# A minibinder against a DUF2958 protein from Acidobacteriota

The target was a DUF2958 domain-containing protein from Acidobacteriota, and the sequence used may represent just one domain. Its binding site consisted of strands bearing aromatic side chains, flanked by loops and a helix that carried several glutamates. All structures and effects on binding described here were computed predictions, presumably reasonable guesses, and none was measured.

Target sequence: MPVRDIFPNGVRQSLPPLHSQEGLSDPIVHLKFFTRDADWSWYVTEGSPKGDDFVFFGFVVGLEEEWGHFSLSELTEARGPSGFPIERDLHFKPDRFSRVMAEHRLNAQLEE

Starting binder, 70 residues: PHYNFQFLYLALLQGKGGSPKDVERLERMLENGASQAEVAAFLRTILPTEETKKRVKKLFRKFRREQRRQ

Folding the sequences together gives this model.
Amino acid sequence: MPVRDIFPNGVRQSLPPLHSQEGLSDPIVHLKFFTRDADWSWYVTEGSPKGDDFVFFGFVVGLEEEWGHFSLSELTEARGPSGFPIERDLHFKPDRFSRVMAEHRLNAQLEE
Amino acid sequence: PHYNFQFLYLALLQGKGGSPKDVERLERMLENGASQAEVAAFLRTILPTEETKKRVKKLFRKFRREQRRQ
């Protein structure tokens, strides 16, 4: 199965740098990564290069819900329980964090 | 090292196999500062029973608190 680039240059260029939304109470989420074989989502607000890697900041819904940093290398190495890679949601449209989470909660209810 | 426990827990969810001392081994690896890659590789060898998941979550919560204080 071909490996697809989850963070192509065009998407990379659209992402605000780290700290650019620091202090905002309701920042814009620009990207979503997810697992198809678990209920894990990464909602990214900002990111910057770090050495040969790239560091994101965002809200992670997985083991717990938390804001934090994570790297492109961590995303690309990780797999879900059935071995599927982490994917970028190609239908995701940038929106305020509050609305993104409202939709996340609604979708979780409908998937029961 | 600074661990990303979200990704470590995903590694556990892939796990197959295991032994009764797996969580004790995991704790020692974290105490000794094993790399995230080494810890993830070990987690993939643990069968993620509900009991094991509970014990690992508790352990990660302990180490996450310790990391935050640094």
């Amino acid at each position: 199965m071909p490996v697809r680039d989850i963070f192509p240059n065009g998407v990379r260029q659209s992402l605000p740098p780290l700290h650019s939304q620091e202090g905002l109470s309701d920042p814009i989420v620009h990207l979503k990564f997810f697992t198809r074989d678990a209920d894990w989502s990464w909602y990214v607000t900002e990111g910057s290069p770090k050495g040969d890697d790239f560091v994101f900041f965002g809200f992670v819904v997985g083991l717990e819900e938390e804001w934090g940093h994570f790297s492109l290398s961590e995303l690309t190495e990780a797999r879900g329980p059935s071995g599927f890679p982490i994917e970028r949601d190609l239908h995701f449209k940038p929106d305020r964090f509050s609305r993104v989470m409202a939709e996340h909660r609604l979708n979780a209810q409908l998937e029961e | 090292p600074h661990y990303n426990f979200q990704f470590l827990y995903l590694a556990l969810l892939q796990g197959k196999g295991g032994s009764p001392k797996d969580v004790e081994r995991l704790e020692r690896m974290l105490e000794n500062g094993a790399s995230q890659a080494e810890v993830a590789a070990f987690l993939r060898t643990i069968l993620p029973t509900e009991e094991t998941k509970k014990r690992v979550k508790k352990l990660f919560r302990k180490f996450r608190r310790e990391q935050r204080r640094q």

The starting binder laid its first helix across target Trp40 and Trp42, while its third helix reached target Glu74 and its fourth met target Leu63, Glu64 and Glu66. Each design was made from the current lead, initially this binder, and compared with it.

## The first helix and the loop before it

The first design changed binder Leu13, which rested against target Pro81, to Val. According to the prediction, this made the binder worse at holding the target. No reliable pose emerged, but valine is shorter and less suited to a helix, and either property could have mattered. Leu13 stayed.

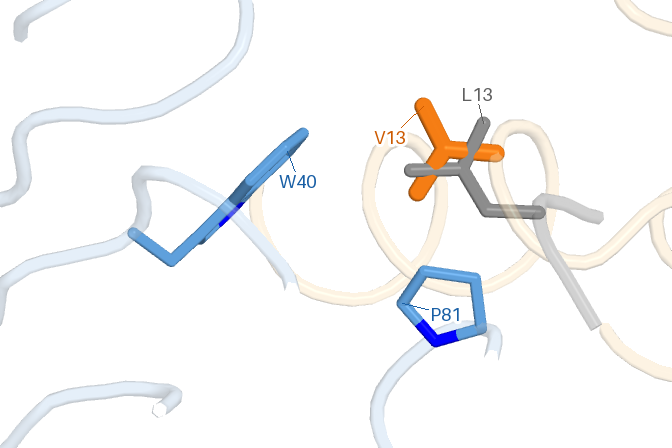
Binder Leu13 to Val near target Trp40 and Pro81, with the old side chain in gray, the new one in orange and target residues in blue. Only one of the repeated predictions is pictured each time, with dashes for its possible hydrogen bonds; the text goes by what most predictions agree on, which may be fewer bonds.

Binder Asn4, in the loop before the first helix, lay against target Glu74 and hydrogen-bonded to it. For the Asn4 to Tyr variant, predicted binding deteriorated sharply, and the mutation was dropped. The binder could not be placed with confidence; a bulky ring may have been hard to fit where the small amide had sat.

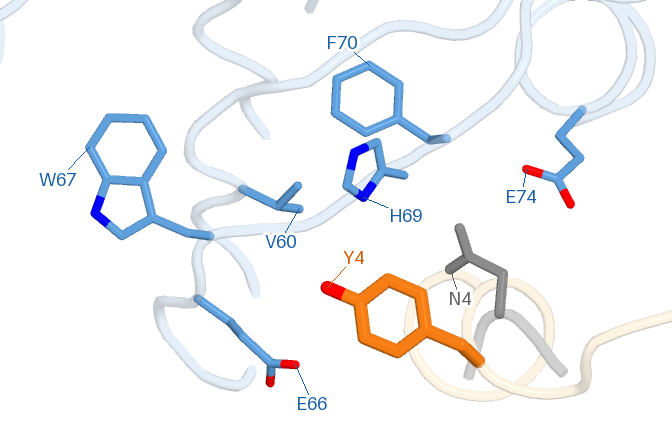
Binder Asn4 to Tyr, with target Val60, Glu66, Trp67, His69, Phe70 and Glu74.

Binder Gln6 to Lys replaced a first-helix residue that touched target Trp40, Val60 and Leu63 and hydrogen-bonded to Glu66 and the backbone of Leu63 and Glu64. Computed binding after the mutation was much weaker, and the pose was uncertain. Lysine cannot accept hydrogen bonds, so it probably suited that backbone poorly despite the glutamates nearby.

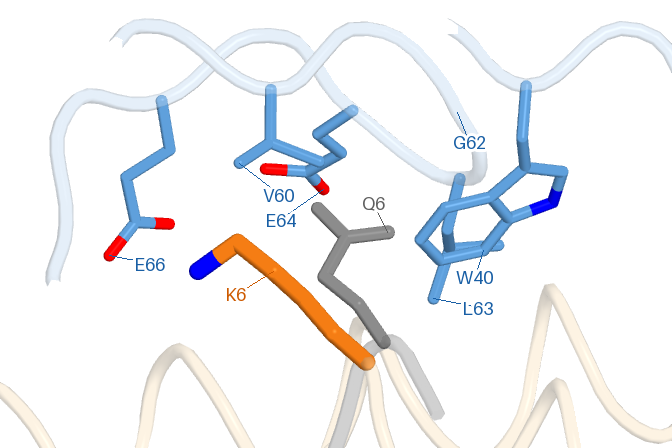
Binder Gln6 to Lys among target Trp40, Val60, Leu63, Glu64 and Glu66.

Binder Leu10, a helical turn further on, sat against target Trp40 and Trp42. With Leu10 to Glu, the modelled binder appeared to hold the target far less tightly. Its contacts could not be trusted, but the likely cost was stripping water from a carboxylate to bury it against aromatic rings. Leucine was retained.

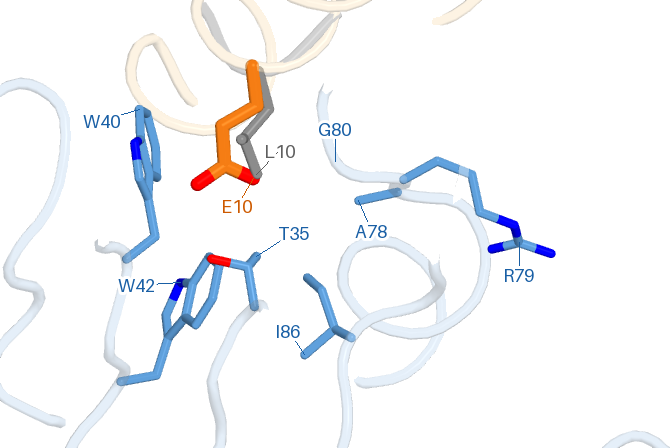
Binder Leu10 to Glu, laid onto the earlier design's pose, near target Thr35, Trp40, Trp42 and Ile86.

Binder Gln14, which leaned on target loop residues Arg79 and Pro81, was changed to Val. Predicted affinity stayed about the same. Valine touched target Gly80 and Pro81, suggesting that one modest contact with this loop could replace another. The starting binder remained the current lead.

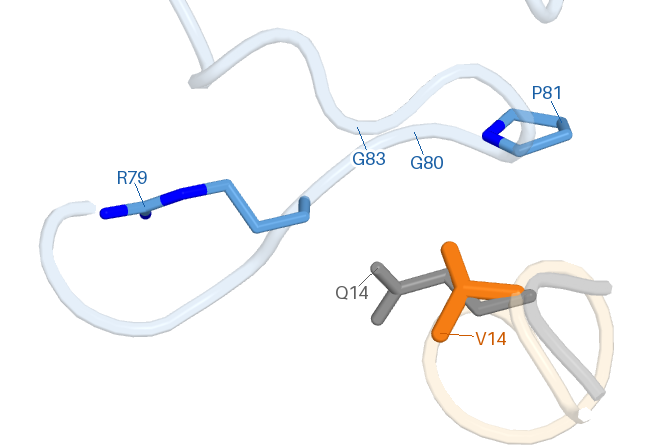
Binder Gln14 to Val beside target Arg79, Gly80, Pro81 and Gly83.

Binder Gln6 to Tyr put an aromatic ring where the amide had bonded to target Glu66 and the backbone of Leu63 and Glu64. According to the prediction, the binder became worse at holding the target, and the mutation was set aside. There was no dependable pose, though the rigid ring plausibly could not reproduce those hydrogen bonds.

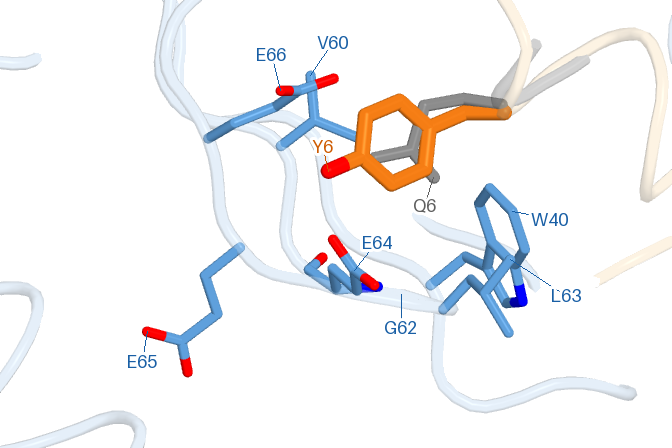
Binder Gln6 to Tyr, with target Trp40, Val60 and Gly62 through Glu66.

The next design combined binder Gln6 to Glu, facing the same target loop, with Gln67 to Arg, at a fourth-helix position without lasting target contact. For this variant, predicted binding improved, and it became the current lead with both mutations.

Binder Glu6 kept the backbone hydrogen bonds and the contacts with target Val60 and Leu63, and bonded to Trp40 instead of Glu66. Binder Arg67 found no steady partner. Binder Leu10, Leu13 and Arg64 gained packing against target Thr35, Trp40 and Glu66, respectively. A carboxylate accepting hydrogen bonds from indole and backbone NH groups was a plausible explanation, although the mutations were not tested separately.

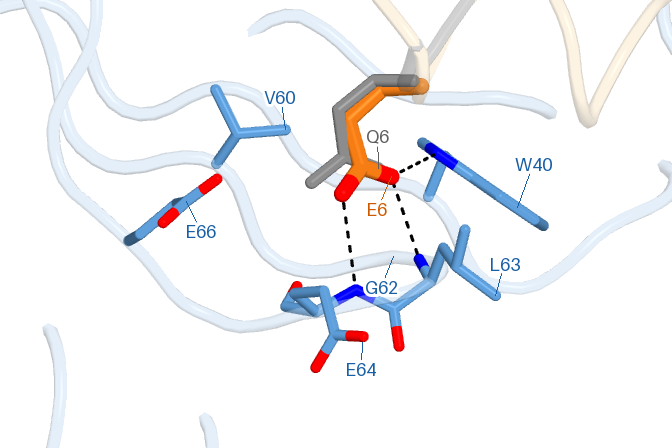
Binder Gln6 to Glu among target Trp40, Val60, Leu63, Glu64 and Glu66.

## Around the target's tryptophans and Glu74

Binder Glu6 to Arg was paired with Tyr9 to Arg, replacing residues that both contacted target Trp40 and Leu63. Predicted binding after these mutations was far weaker, with no trustworthy placement of the binder. Losing the hydrogen-bond acceptor, losing the aromatic ring or crowding positive charges together could each have contributed. Neither mutation was kept.

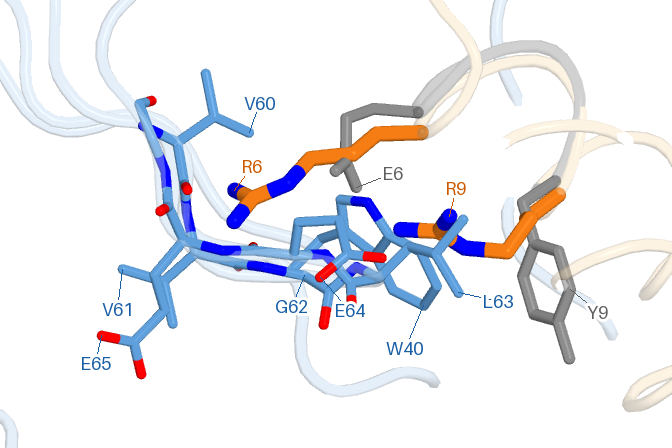
Binder Glu6 to Arg and Tyr9 to Arg, laid onto the earlier design's pose, with target Trp40 and Val60 through Glu66.

In the current lead, binder Asn4 touched target Glu74 and hydrogen-bonded to the backbone of target His69. With Asn4 to Lys, the binder appeared to bind less tightly in the prediction, so Asn4 stayed. Lysine formed a salt bridge with target Glu74, and binder Glu6 gained packing against target Trp40. However, the His69 bond disappeared, as did the bond from binder Gln36 to target Glu74. The new charge pair apparently did not repay those losses.

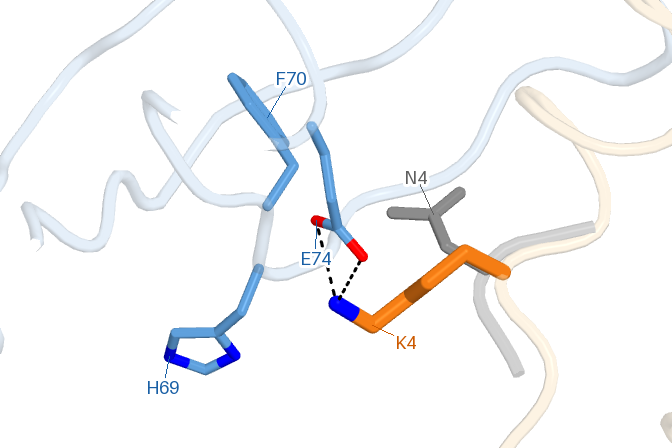
Binder Asn4 to Lys near target His69, Phe70 and Glu74.

Binder Glu6 to Asp and Phe7 to Thr came together. Glu6 had linked target Trp40 to the loop backbone, while Phe7 had nestled among target Trp42, Phe70, Glu74, Leu75, Ala78 and Ile86. Predicted affinity was about unchanged, and the current lead stood.

Binder Asp6 still bonded to target Trp40 and the Leu63 backbone, but Thr7 reached only target Ala78. Binder Phe60 gained contact with target Leu63, while binder Asn4, Leu10 and Gln36 lost their respective interactions with target His69, Trp42 and Glu74. The contacts did not explain why so much loss was tolerated; one mutation may have offset the other.

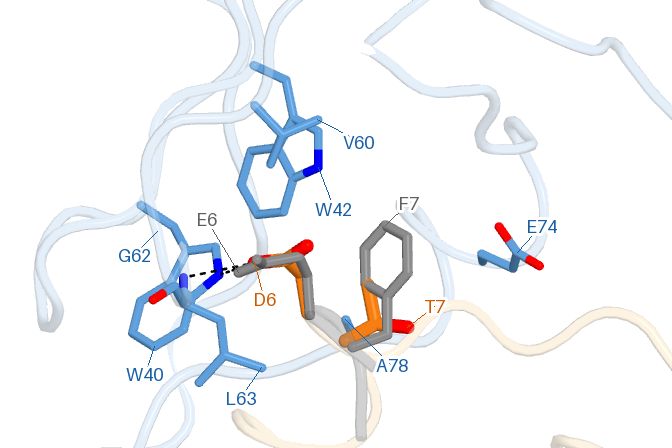
Binder Glu6 to Asp and Phe7 to Thr, with target Trp40, Trp42, Leu63, Glu74 and Ala78.

Binder Glu6 to Asn put a shorter, neutral amide in place of the carboxylate bonded to target Trp40 and the loop backbone. According to the prediction, this weakened the binder's hold. Asparagine touched target Trp40 and Val60 and bonded to Glu66 and the Leu63 backbone, but the hydrogen bonds to Trp40 and Glu64 were gone, which probably contributed. Binder Asn4, Leu10 and Leu13 also lost contacts, and Glu6 was retained.

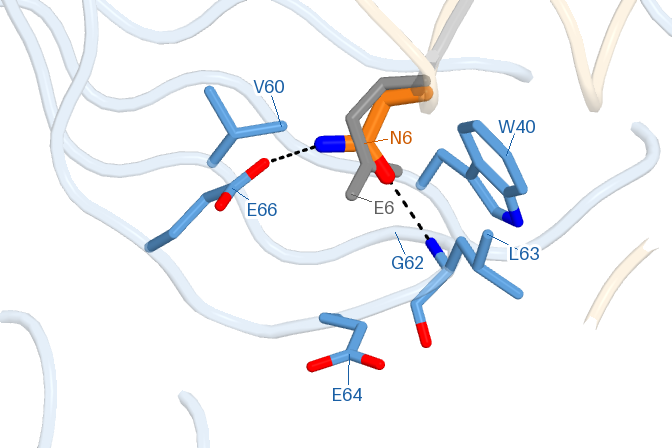
Binder Glu6 to Asn among target Trp40, Val60, Leu63, Glu64 and Glu66.

Another design joined binder Leu10 to Val with Leu13 to Tyr. Both leucines had covered target Trp40, with Leu10 also meeting target Thr35 and Trp42, and Leu13 meeting target Pro81. For this variant, modelled binding deteriorated greatly, and no convincing pose was found. Valine may have left a gap, or tyrosine may have crowded the site. Both leucines stayed.

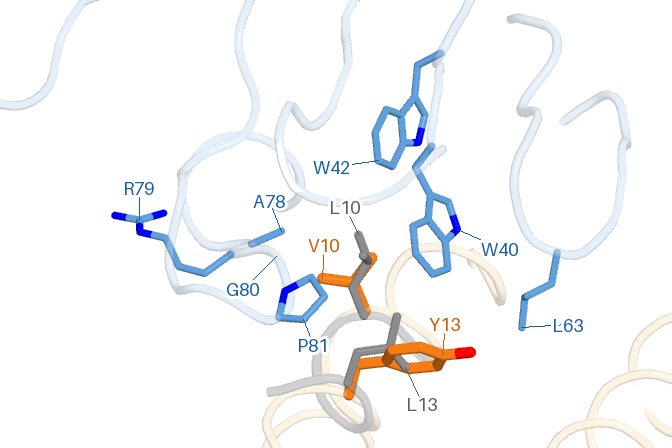
Binder Leu10 to Val and Leu13 to Tyr, with target Trp40, Trp42, Leu63 and Ala78 through Pro81.

Binder Glu6 to Ile exchanged the hydrogen-bonding partner of target Trp40, Leu63 and Glu64 for a hydrocarbon. Computed binding afterward was weaker, and the mutation was discarded. Isoleucine touched only target Val60 and Glu66. Binder Tyr9 and Lys57 picked up target Glu64, but binder Phe7, Leu10 and Arg64 each lost some packing. Nonpolar bulk seemed a poor substitute for hydrogen bonds here.

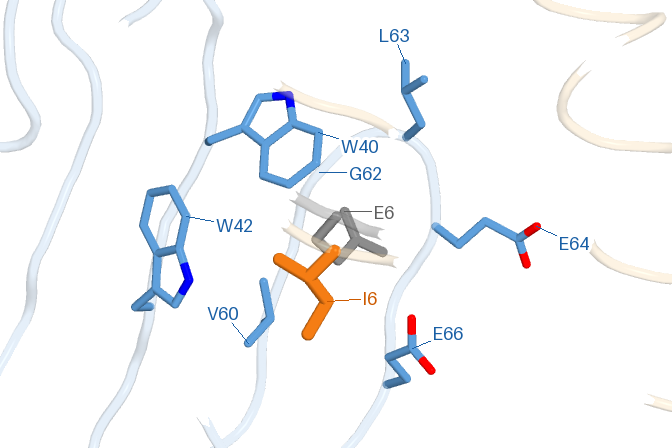
Binder Glu6 to Ile near target Trp40, Trp42, Val60, Leu63, Glu64 and Glu66.

Binder Phe7 to Val removed the ring from the hollow around target Trp42, Phe70 and Leu75. With this mutation, the binder was predicted to bind far less tightly, and its position was unresolved. Lost packing could not be the whole explanation, since similarly sized threonine had been tolerated alongside Asp6. The cost of a small residue may have depended on its polarity or its neighbor. Phe7 was kept.

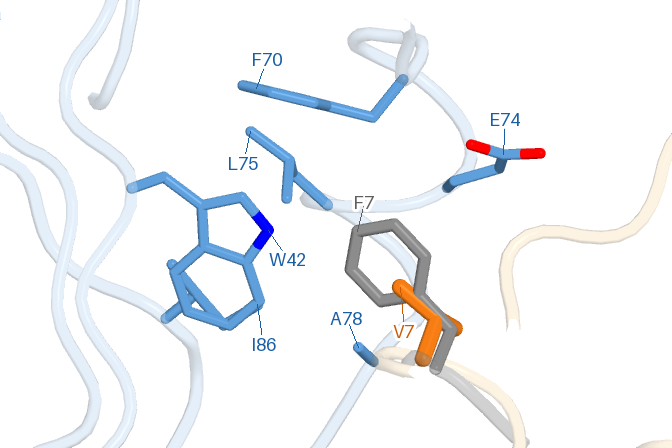
Binder Phe7 to Val among target Trp42, Phe70, Glu74, Leu75, Ala78 and Ile86.

## The third and fourth helices and the acidic rim

Binder Ile46, a loop residue with no persistent target contact, was changed to Ala. Predicted affinity went up substantially, and this design became the current lead. Alanine made no steady contact either, so the interface did not explain the gain. The smaller side chain may have let the binder's helices settle more favorably.

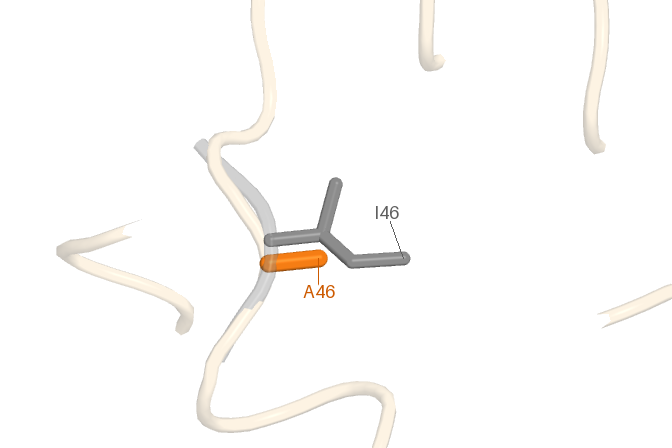
Binder Ile46 to Ala, with no target residue close enough to be drawn.

Binder Phe42 to Val altered a third-helix residue that also lacked a regular partner on the target. According to the prediction, it made the binder worse at holding the target, so Phe42 remained. Valine gained no target contact. Replacing a large ring with a small, branched side chain may have loosened the binder's own fold.

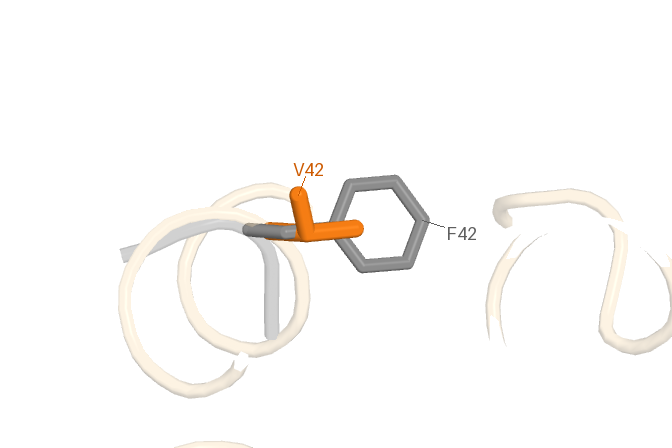
Binder Phe42 to Val, with no target residue near enough to show.

Binder Lys54 to Glu reversed a fourth-helix charge that did not consistently engage the target. For this variant, predicted binding persisted essentially unchanged, and the mutation was not carried forward. Glu54 likewise had no steady partner, which probably explained the tolerance, although a salt bridge appeared between binder Arg68 and target Glu66.

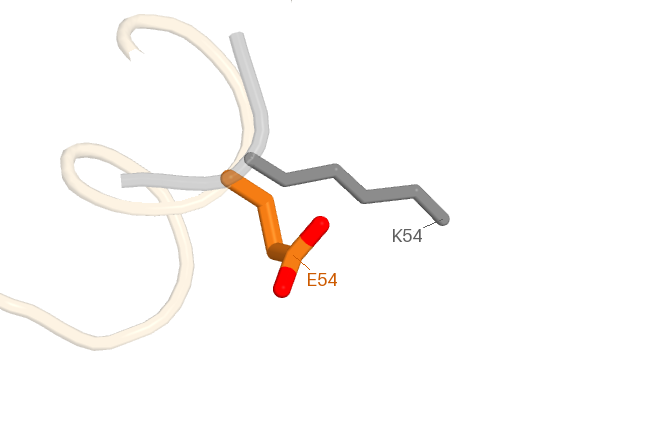
Binder Lys54 to Glu, with no target residue within drawing range.

Binder Ala40, on the third helix, made no sustained contact with the target. With Ala40 to Lys, binding was computed to be stronger, and the design became the current lead. Lys40 and binder Arg44 both formed salt bridges with target Glu77. Binder Arg68 also paired with target Glu66, and binder Arg64 gained packing against target Glu64. The long, positive side chain probably helped by reaching an acid that alanine could not.

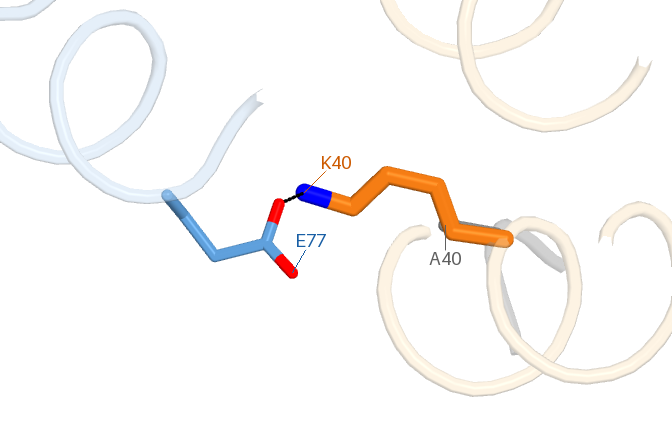
Binder Ala40 to Lys beside target Glu77.

Binder Arg64, on the fourth helix, lay against target Glu64 and Glu66 and formed salt bridges with both. With Arg64 to Met, the modelled binder appeared to bind much less tightly, and arginine was kept. No reliable pose was available, but methionine offers length without charge, which pointed to the salt bridges as the important loss.

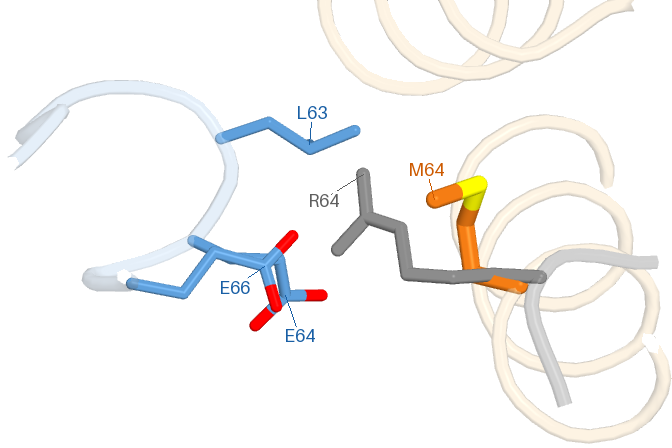
Binder Arg64 to Met, laid onto the earlier design's pose, with target Leu63, Glu64 and Glu66.

## The whole interface

The best design carried Gln6 to Glu, Ala40 to Lys, Ile46 to Ala and Gln67 to Arg. It was predicted to bind far better than the starting binder, and its interface was modelled with confidence.

Final binder: PHYNFEFLYLALLQGKGGSPKDVERLERMLENGASQAEVKAFLRTALPTEETKKRVKKLFRKFRRERRRQ

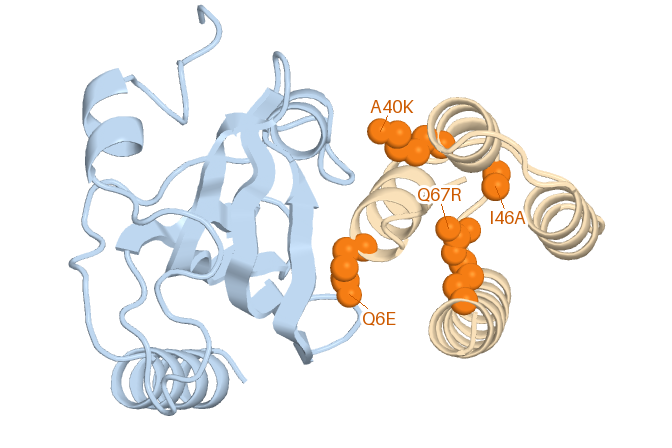
The final complex, with the target in pale blue, the binder in pale orange and side chains that differ from the start as orange spheres.

The predictions favored a largely nonpolar first helix, with binder Phe7 against target Trp42 and Phe70, and binder Tyr9, Leu10 and Leu13 around target Trp40. At binder position 6 they favored a carboxylate bonded to target Trp40 and the loop backbone, even with the like charge of target Glu66 close by. Around this center, they favored long, positive side chains: binder Lys40 and Arg44 met target Glu77, while binder Arg61, Arg64 and Arg68 covered the Glu64 and Glu66 patch.

Away from the interface, the predictions preferred Ala at binder position 46 and Phe at 42, and they tolerated the mutations tried at 14 and 54. On the binder, they argued against Tyr or Lys at 4, a positive or bulky nonpolar residue or Asn at 6, Val at 7 or 13, Glu at 10, and removing the charge at 64.